Edits to an antibody Fv directed at a DUF4250 protein

An isoleucine near the C terminus of the target, a DUF4250 domain-containing protein from a Bacteroidales bacterium, lay where loops from both chains of the starting antibody Fv converged. All structures were modeled, and every binding effect described is a prediction rather than a measurement.

Target sequence: MKTKDDAYAAFERLMNEKEIFRDETLSFEDICAEAGADPEELEKRLIAELGYRGEELVSAYRRIEKVP

Starting design: VH: QVQLQQSGPELVKPGASVKISCKASGYTFTDYQMSWVKQRPGEGPEWIGRILPEDGWTSSTGKFKDKATLTADKSSNTAYIHLSSLTSEDSAVYFCAREGEGYSLDYWGQGTTLTVSS VL: DIQMTQSPASLSASVGEAVTITCRLSENIYTYLAWYQQKQGKSPQLLVYRTSNLAEGVPSRFSGSGSGTQFSLKINSLQPEDFGTYYCQHYKLITLTFGGGTKLEIK

Here is the predicted structure of the unmutated complex.
Amino acid sequence: MKTKDDAYAAFERLMNEKEIFRDETLSFEDICAEAGADPEELEKRLIAELGYRGEELVSAYRRIEKVP
Amino acid sequence: QVQLQQSGPELVKPGASVKISCKASGYTFTDYQMSWVKQRPGEGPEWIGRILPEDGWTSSTGKFKDKATLTADKSSNTAYIHLSSLTSEDSAVYFCAREGEGYSLDYWGQGTTLTVSS
Amino acid sequence: DIQMTQSPASLSASVGEAVTITCRLSENIYTYLAWYQQKQGKSPQLLVYRTSNLAEGVPSRFSGSGSGTQFSLKINSLQPEDFGTYYCQHYKLITLTFGGGTKLEIK
């Protein structure tokens, strides 16, 4: 497992650079696995920092990118 | 031409609530997300959150989730921010801004000055 | 937490000079960067989006560049109307964050 900071950065890279959210077959847990992140630990951080649960964050990316 | 026209300045007492409006024209209101930004005197801008007017979906930072409520009225092309339980820390200029490419804010309202004074 | 540092905090320059303002992230987050100009008492105005694209109507003396952890706004041949405060902005997991600003003053 990567450190918590490394796992967060890997998740951000997958979402922002690779745009992994566009693959609608992948759940939050699937994306965490690709990032080497513990989904429970990452979700706690996302709730604390952004106010989103993991699936809510993925859904938010998909909604934003559908609107021009 | 894109224009965002905000409601006028507000002077309120601590503990009160206020609702600031942002009327959009010159583009299809439901096609773009609308952001709200706070700026205290002498400080840089601080992003509050956004709304997608088509269905009312919002996201905001945790700092503002209990302070600010974002809404939109599609029939009047108007976005709103409702600020509650006001304190002196809420005194600032509040801007609406349209989200454009690359998560940039491409057009801004003129700003609404909120003063919370006892 | 990702820290964003804008430098310098202020600078003075003469009309006709070139200046460079930087925005540094504490780690690479693979993000777009935007730049804004704000004149006192006015709202910010978009200058650059997606790191290097000039917004409509922005003079070609402005240019943006960078990648990874360091991004720059360059203004060639300063004009009187260029004085003001400049802000960078990035997003982090759909949250927008602004830099602390660079005040550009007449020397």

Binder residues are marked HC (heavy chain) or LC (light chain) and numbered sequentially along each chain; unmarked residues belong to the target. Each candidate was made from and compared with the reference, the best design so far, initially the starting Fv.

1. With asparagine in place of HC Asp55 and leucine in place of HC Ser59, the complex showed impaired predicted binding. In CDR-H2, the aspartate had formed a salt bridge with Arg63, and the serine had hydrogen-bonded to Tyr52. The edits removed the charge and the hydroxyl involved, and no reliable pose emerged.

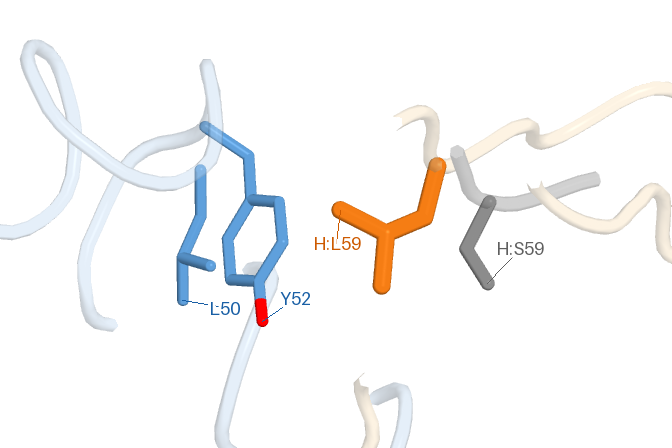
Leucine in place of HC Ser59 near target Leu50 and Tyr52, with the old side chain gray, the new one orange and target residues blue. In every panel, a dashed line is a polar contact in that particular model; some don't hold up in repeat predictions, and the text doesn't count them.

2. The variant with asparagine in place of LC Leu93 and phenylalanine in place of LC Ile94 was expected to bind more weakly than the reference. These CDR-L3 residues had covered a hydrophobic patch including Leu50, Tyr52, Leu57 and Tyr61. A polar amide and a bulky ring may have fitted it poorly, although the new pose was uncertain.

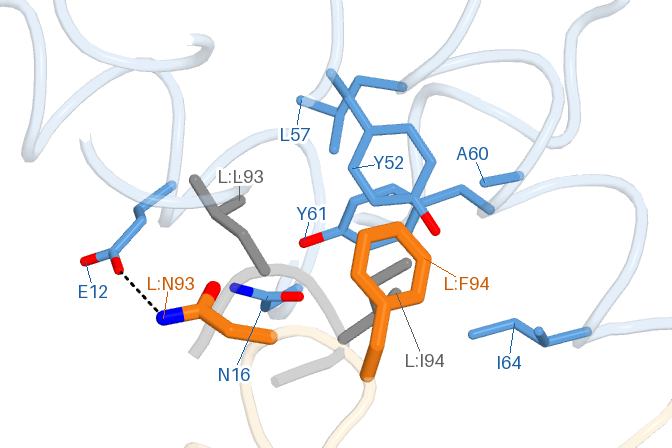
Asparagine and phenylalanine in place of LC Leu93 and Ile94, near target Tyr52, Leu57, Tyr61 and Ile64.

3. Glutamate in place of HC Asp31 and tyrosine in place of HC Asp55 left predicted binding about level with the reference. The glutamate only grazed Pro68, against which the aspartate had packed, and the tyrosine gave up the Arg63 salt bridge without finding another partner. That bridge therefore appeared dispensable here, perhaps offset by new LC contacts with Met15 and Glu49.

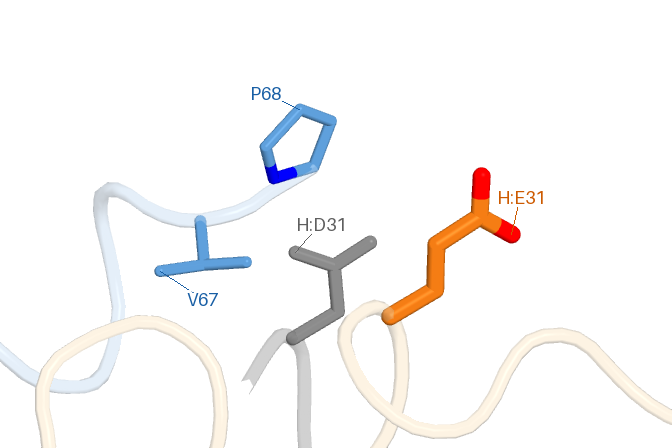
Glutamate in place of HC Asp31, beside target Val67 and Pro68.

4. In the model, glutamate in place of HC Arg50, glutamine in place of HC Asp55, methionine in place of LC Tyr30 and isoleucine in place of LC Thr95 probably impaired recognition. The original residues had met Ile64, Arg63, the Arg13/Glu17 surface and, marginally, Leu50, respectively. Without a dependable pose, the loss could not be assigned to one edit.

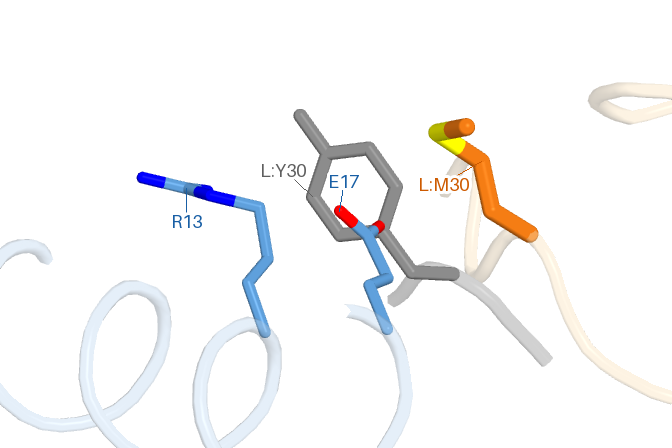
Methionine in place of LC Tyr30, beside target Arg13 and Glu17.

5. With glutamate in place of HC Trp57 and tyrosine in place of LC Leu93, modeled binding declined. The tryptophan had lain across Ala60, Arg63 and Ile64, a broad surface that a small charged group would cover poorly. The tyrosine may also have crowded the leucine's hydrophobic site, but the candidate could not be placed reliably.

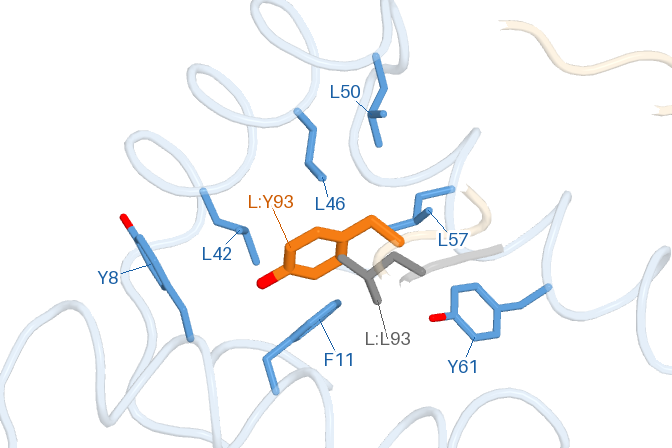
Tyrosine in place of LC Leu93, among target Tyr8, Phe11, Leu50, Leu57 and Tyr61.

6. The variant with asparagine in place of HC Ser59 and lysine in place of LC Tyr30 was expected to bind on par with the reference. The asparagine still rested against Tyr52, though without the hydrogen bond, and the lysine in CDR-L1 kept contact with Glu17 but not Arg13. Both positions seemed to tolerate some polar replacements. The starting Fv remained the reference.

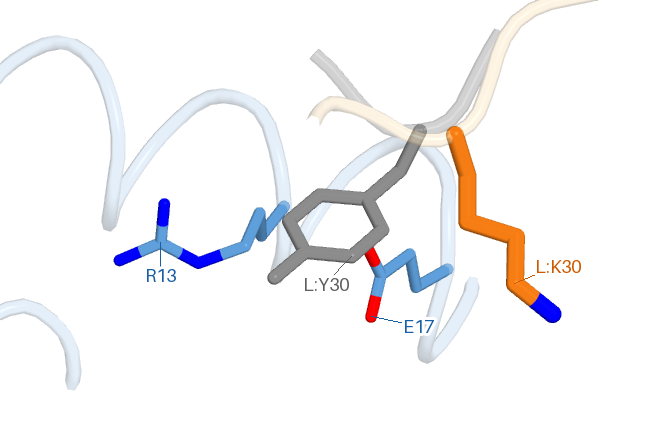
Lysine in place of LC Tyr30, beside target Arg13 and Glu17.

7. Arginine in place of HC Tyr103 and arginine in place of LC Lys92 raised predicted binding. In CDR-H3, packing on Ile64 and a hydrogen bond to Glu65 gave way to a Glu65 salt bridge. LC Arg92 bridged to Glu12 instead of Glu49, hydrogen-bonded to Tyr8 and packed against Leu50, although it approached the like-charged Arg45. Its branched guanidinium plausibly reached more partners than lysine could. Both edits entered the reference.

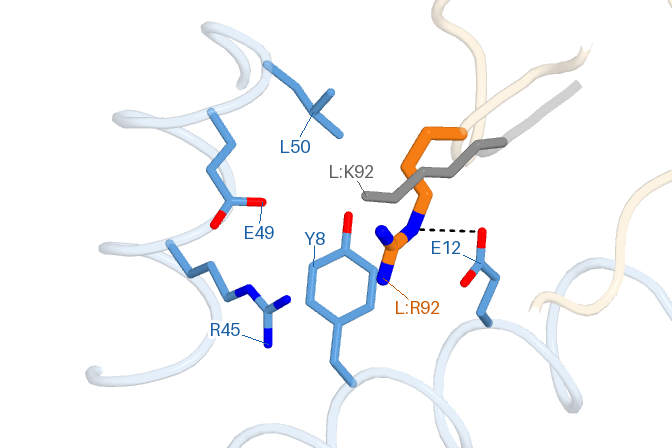
Arginine in place of LC Lys92, among target Tyr8, Glu12, Arg45, Glu49 and Leu50.

8. Tyrosine in place of HC Arg50, threonine in place of HC Asp55, glycine in place of LC Tyr30 and threonine in place of LC Ile94 probably impaired recognition severely, according to the model. No trustworthy pose resulted. The edits removed the ring lying on Ala9, Arg13 and Glu17, withdrew the charge facing Arg63 and altered the packing around Ile64.

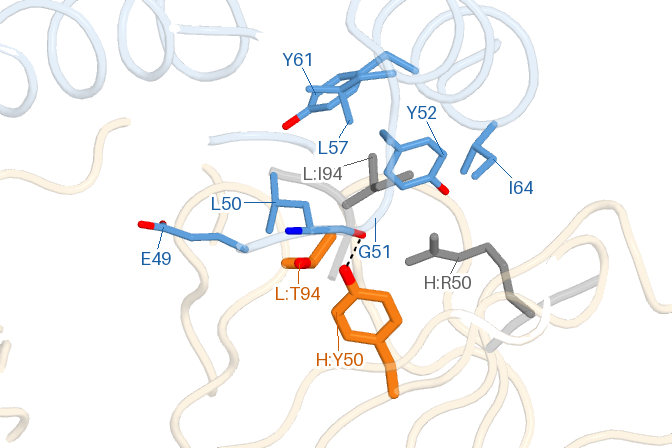
Threonine in place of LC Ile94 and tyrosine in place of HC Arg50, near target Tyr52, Leu57, Tyr61 and Ile64.

9. With tyrosine in place of HC Asp55 and leucine in place of HC Ser59, predicted binding fell sharply, and the pose was unresolved. Because the same tyrosine had been tolerated in candidate 3, while this leucine also featured in candidate 1, a hydrophobic branch beside Tyr52 was the likelier liability, though it was never tested alone.

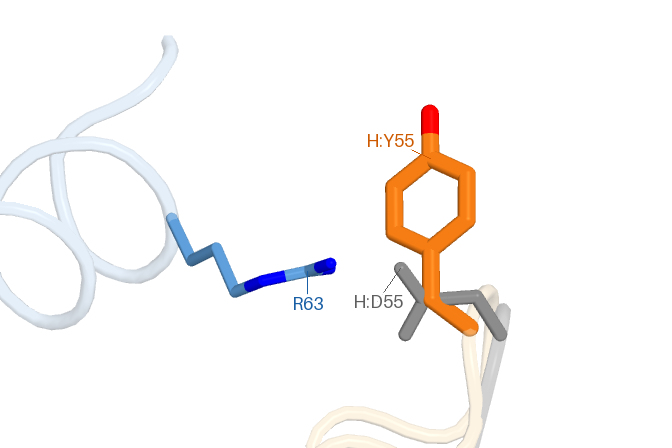
Tyrosine in place of HC Asp55 near target Arg63, with the variant laid onto the earlier design's pose.

10. The variant with asparagine in place of HC Asp55, isoleucine in place of LC Tyr91, valine in place of LC Leu93 and phenylalanine in place of LC Ile94 was expected to bind far more weakly. LC Tyr91 had only brushed Glu12 and Asn16, whereas the other CDR-L3 residues had packed around Leu57 and Tyr61. Reshaping that loop may have spoiled its fit, but no pose was secure.

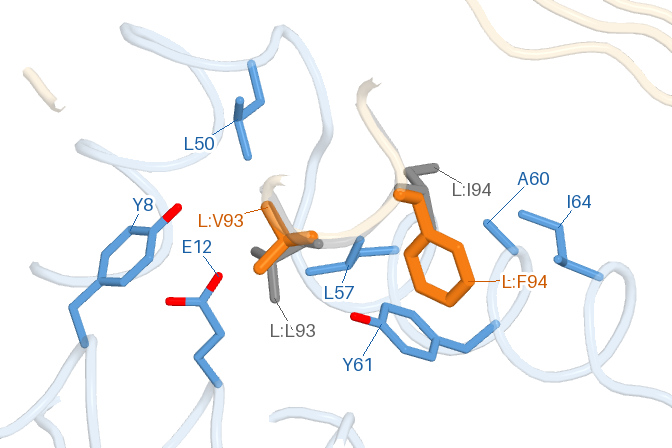
Phenylalanine and valine in place of LC Ile94 and Leu93 near target Leu57 and Tyr61, with the variant laid onto the earlier design's pose.

11. Valine in place of HC Arg50, tryptophan in place of HC Asp55, phenylalanine in place of HC Ser59 and lysine in place of LC Tyr30 lowered predicted binding greatly. The lysine had been tolerated earlier, which pointed toward CDR-H2, where hydrophobic residues replaced polar ones facing Ile64, Arg63 and Tyr52. The uncertain pose left this a conjecture.

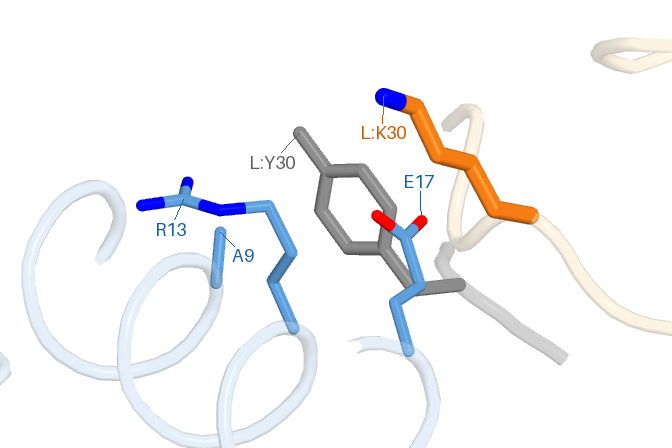
Lysine in place of LC Tyr30, near target Ala9, Arg13 and Glu17.

12. In the model, phenylalanine in place of HC Trp57 and valine in place of HC Arg103 probably impaired recognition to a large degree. Valine could not preserve the Glu65 salt bridge, and the smaller ring presumably covered less of Ala60, Arg63 and Ile64. No convincing arrangement of the complex was found.

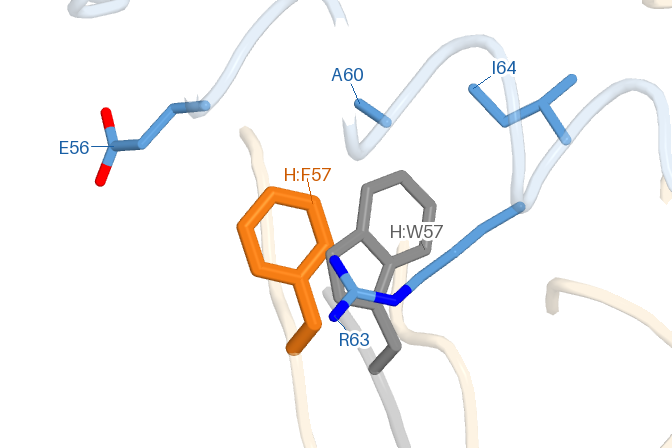
Phenylalanine in place of HC Trp57, near target Ala60, Arg63 and Ile64.

13. With tyrosine in place of HC Gln33 and tyrosine in place of HC Arg103, the complex showed impaired predicted binding. HC Tyr33 kept the glutamine's packing on Ile64, reached Val67 and hydrogen-bonded to the backbone of Arg63 and Ile64. HC Tyr103 regained its original contacts at the cost of the Glu65 salt bridge, and a bridge between LC Glu27 and Arg45 also disappeared. The contacts did not clearly explain the decline.

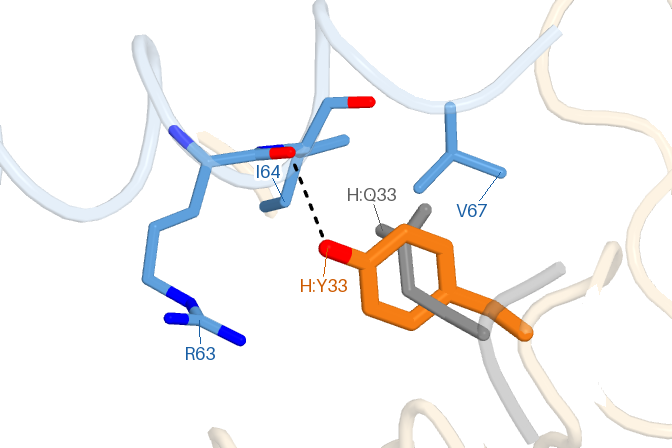
Tyrosine in place of HC Gln33, beside target Arg63, Ile64 and Val67.

14. The variant with histidine in place of LC Tyr30 and glycine in place of LC Leu93 was expected to bind far more strongly. The histidine kept the contacts with Arg13, Asn16 and Glu17, and added packing on Glu12 and a hydrogen bond to Glu17. The glycine surrendered the leucine's extensive packing but formed a backbone hydrogen bond to Tyr61, while LC Ile29 and LC Tyr91 engaged Asn16. Removing the side chain may have let both loops settle closer. The two edits were carried forward.

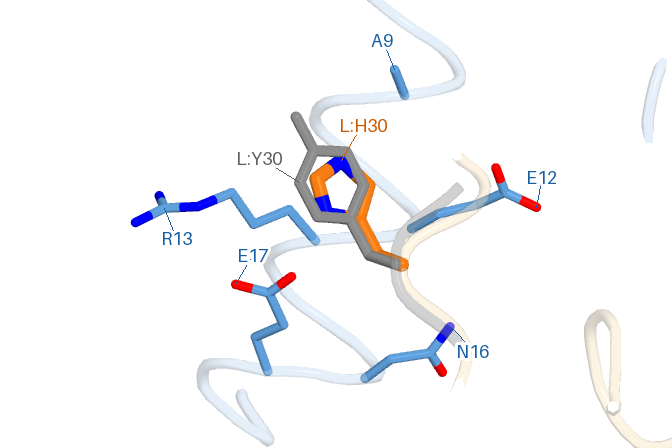
Histidine in place of LC Tyr30, near target Glu12, Arg13, Asn16 and Glu17.

15. Aspartate in place of HC Gly102, aspartate in place of LC Thr51, threonine in place of LC Tyr91 and leucine in place of LC Gly93 reduced predicted binding. Neither aspartate made a lasting contact, and the threonine lost Asn16. The leucine recovered most of its former packing, but the hydrogen bonds to Tyr61, to Glu17 and from LC Ile29 to Asn16 vanished, consistent with a side chain here holding the loops away.

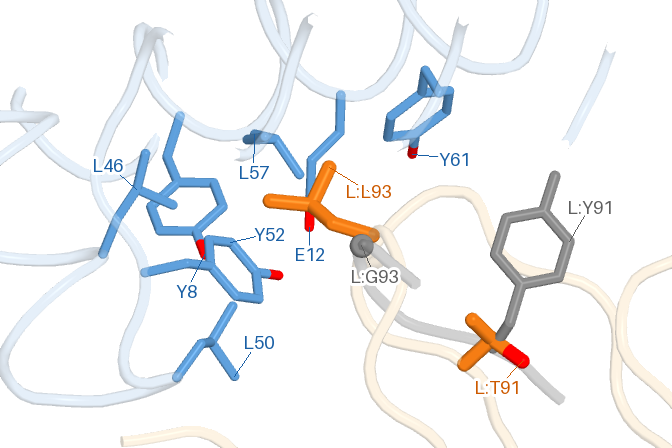
Leucine and threonine in place of LC Gly93 and Tyr91, near target Tyr8, Leu50, Leu57 and Tyr61.

16. Tryptophan in place of HC Glu54, isoleucine in place of HC Arg103, tyrosine in place of LC Arg50 and methionine in place of LC Ile94 probably impaired recognition greatly in the model. HC position 54 and LC position 50 had little contact before or after. The isoleucine lost the arginine's Glu65 salt bridge and its packing on Tyr61 and Ile64, and the methionine no longer met Tyr52 or Ala60. These losses at the center of the site were the likely cause.

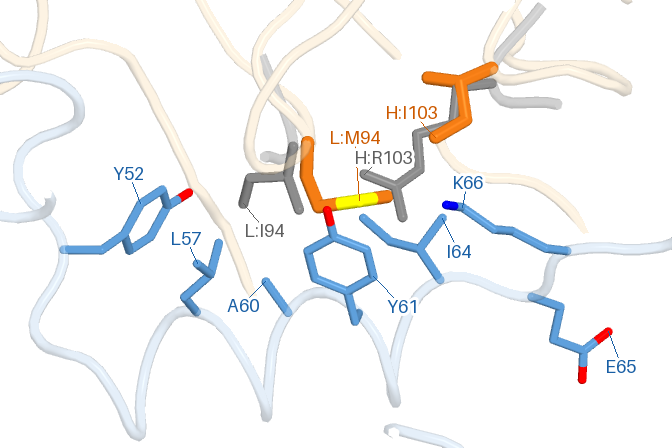
Methionine in place of LC Ile94 and isoleucine in place of HC Arg103, near target Tyr52, Tyr61, Ile64 and Glu65.

17. With alanine in place of HC Gln33, leucine in place of HC Gly100, tyrosine in place of HC Arg103 and isoleucine in place of LC Leu33, predicted binding improved. The alanine gave up Ile64, and neither the leucine nor the isoleucine touched the target steadily. The tyrosine packed against Ile64 and Glu65, while HC Glu101 gained a salt bridge with Arg22 despite approaching the like-charged Glu65. Since this tyrosine had accompanied a decline in candidate 13, the other edits may have helped by repositioning CDR-H3. All four were retained.

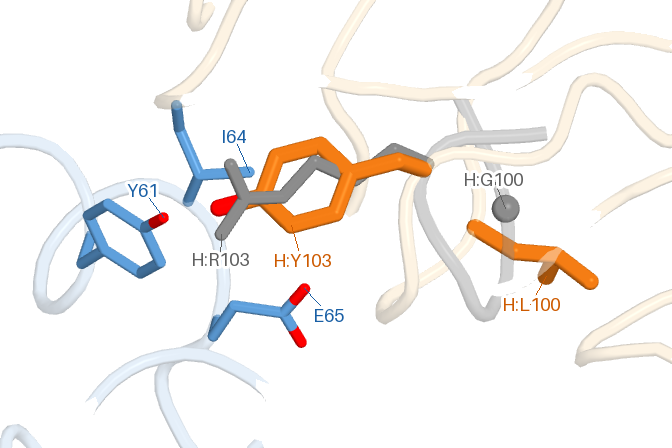
Tyrosine and leucine in place of HC Arg103 and Gly100, near target Tyr61, Ile64 and Glu65.

Candidate 17 was the best design overall, with a confidently modeled interface and predicted binding far above that of the starting Fv. It carried HC Ala33 and Leu100 and LC His30, Ile33, Arg92 and Gly93, with HC Tyr103 restored.

Final design: VH: QVQLQQSGPELVKPGASVKISCKASGYTFTDYAMSWVKQRPGEGPEWIGRILPEDGWTSSTGKFKDKATLTADKSSNTAYIHLSSLTSEDSAVYFCARELEGYSLDYWGQGTTLTVSS VL: DIQMTQSPASLSASVGEAVTITCRLSENIHTYIAWYQQKQGKSPQLLVYRTSNLAEGVPSRFSGSGSGTQFSLKINSLQPEDFGTYYCQHYRGITLTFGGGTKLEIK

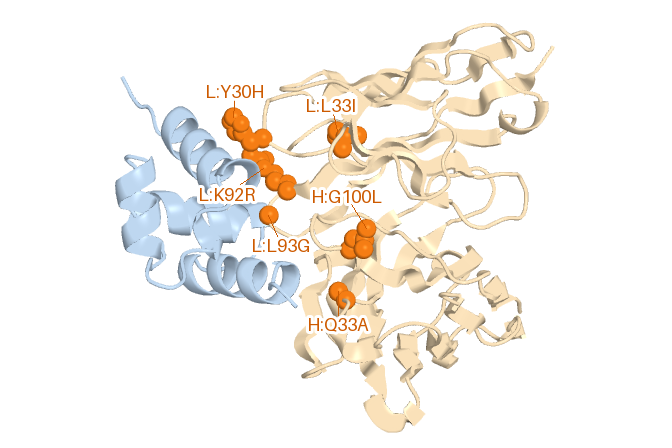
The final complex, with the target pale blue, the binder pale orange and side chains that differ from the start as orange spheres.

The predictions favored enclosing Ile64 and its helix with a broad aromatic at HC Trp57, a branched aliphatic at LC Ile94, the long side chain of HC Arg50, and tyrosine or arginine at HC position 103, which also met Glu65. On the LC side, they favored a polar ring at His30 facing Glu17, arginine at position 92 between Glu12 and Glu49, and glycine at position 93, whose backbone reached Tyr61. Acidic HC Asp55 and HC Glu101 complemented Arg63 and Arg22, although the former appeared replaceable.

Because edits always came in groups, these preferences remained inferences. The predictions argued against bulky hydrophobes at HC position 59, aliphatic residues at HC position 103, replacing HC Arg50, HC Trp57 or LC Ile94, and filling LC position 93 at the expense of nearby hydrogen bonds.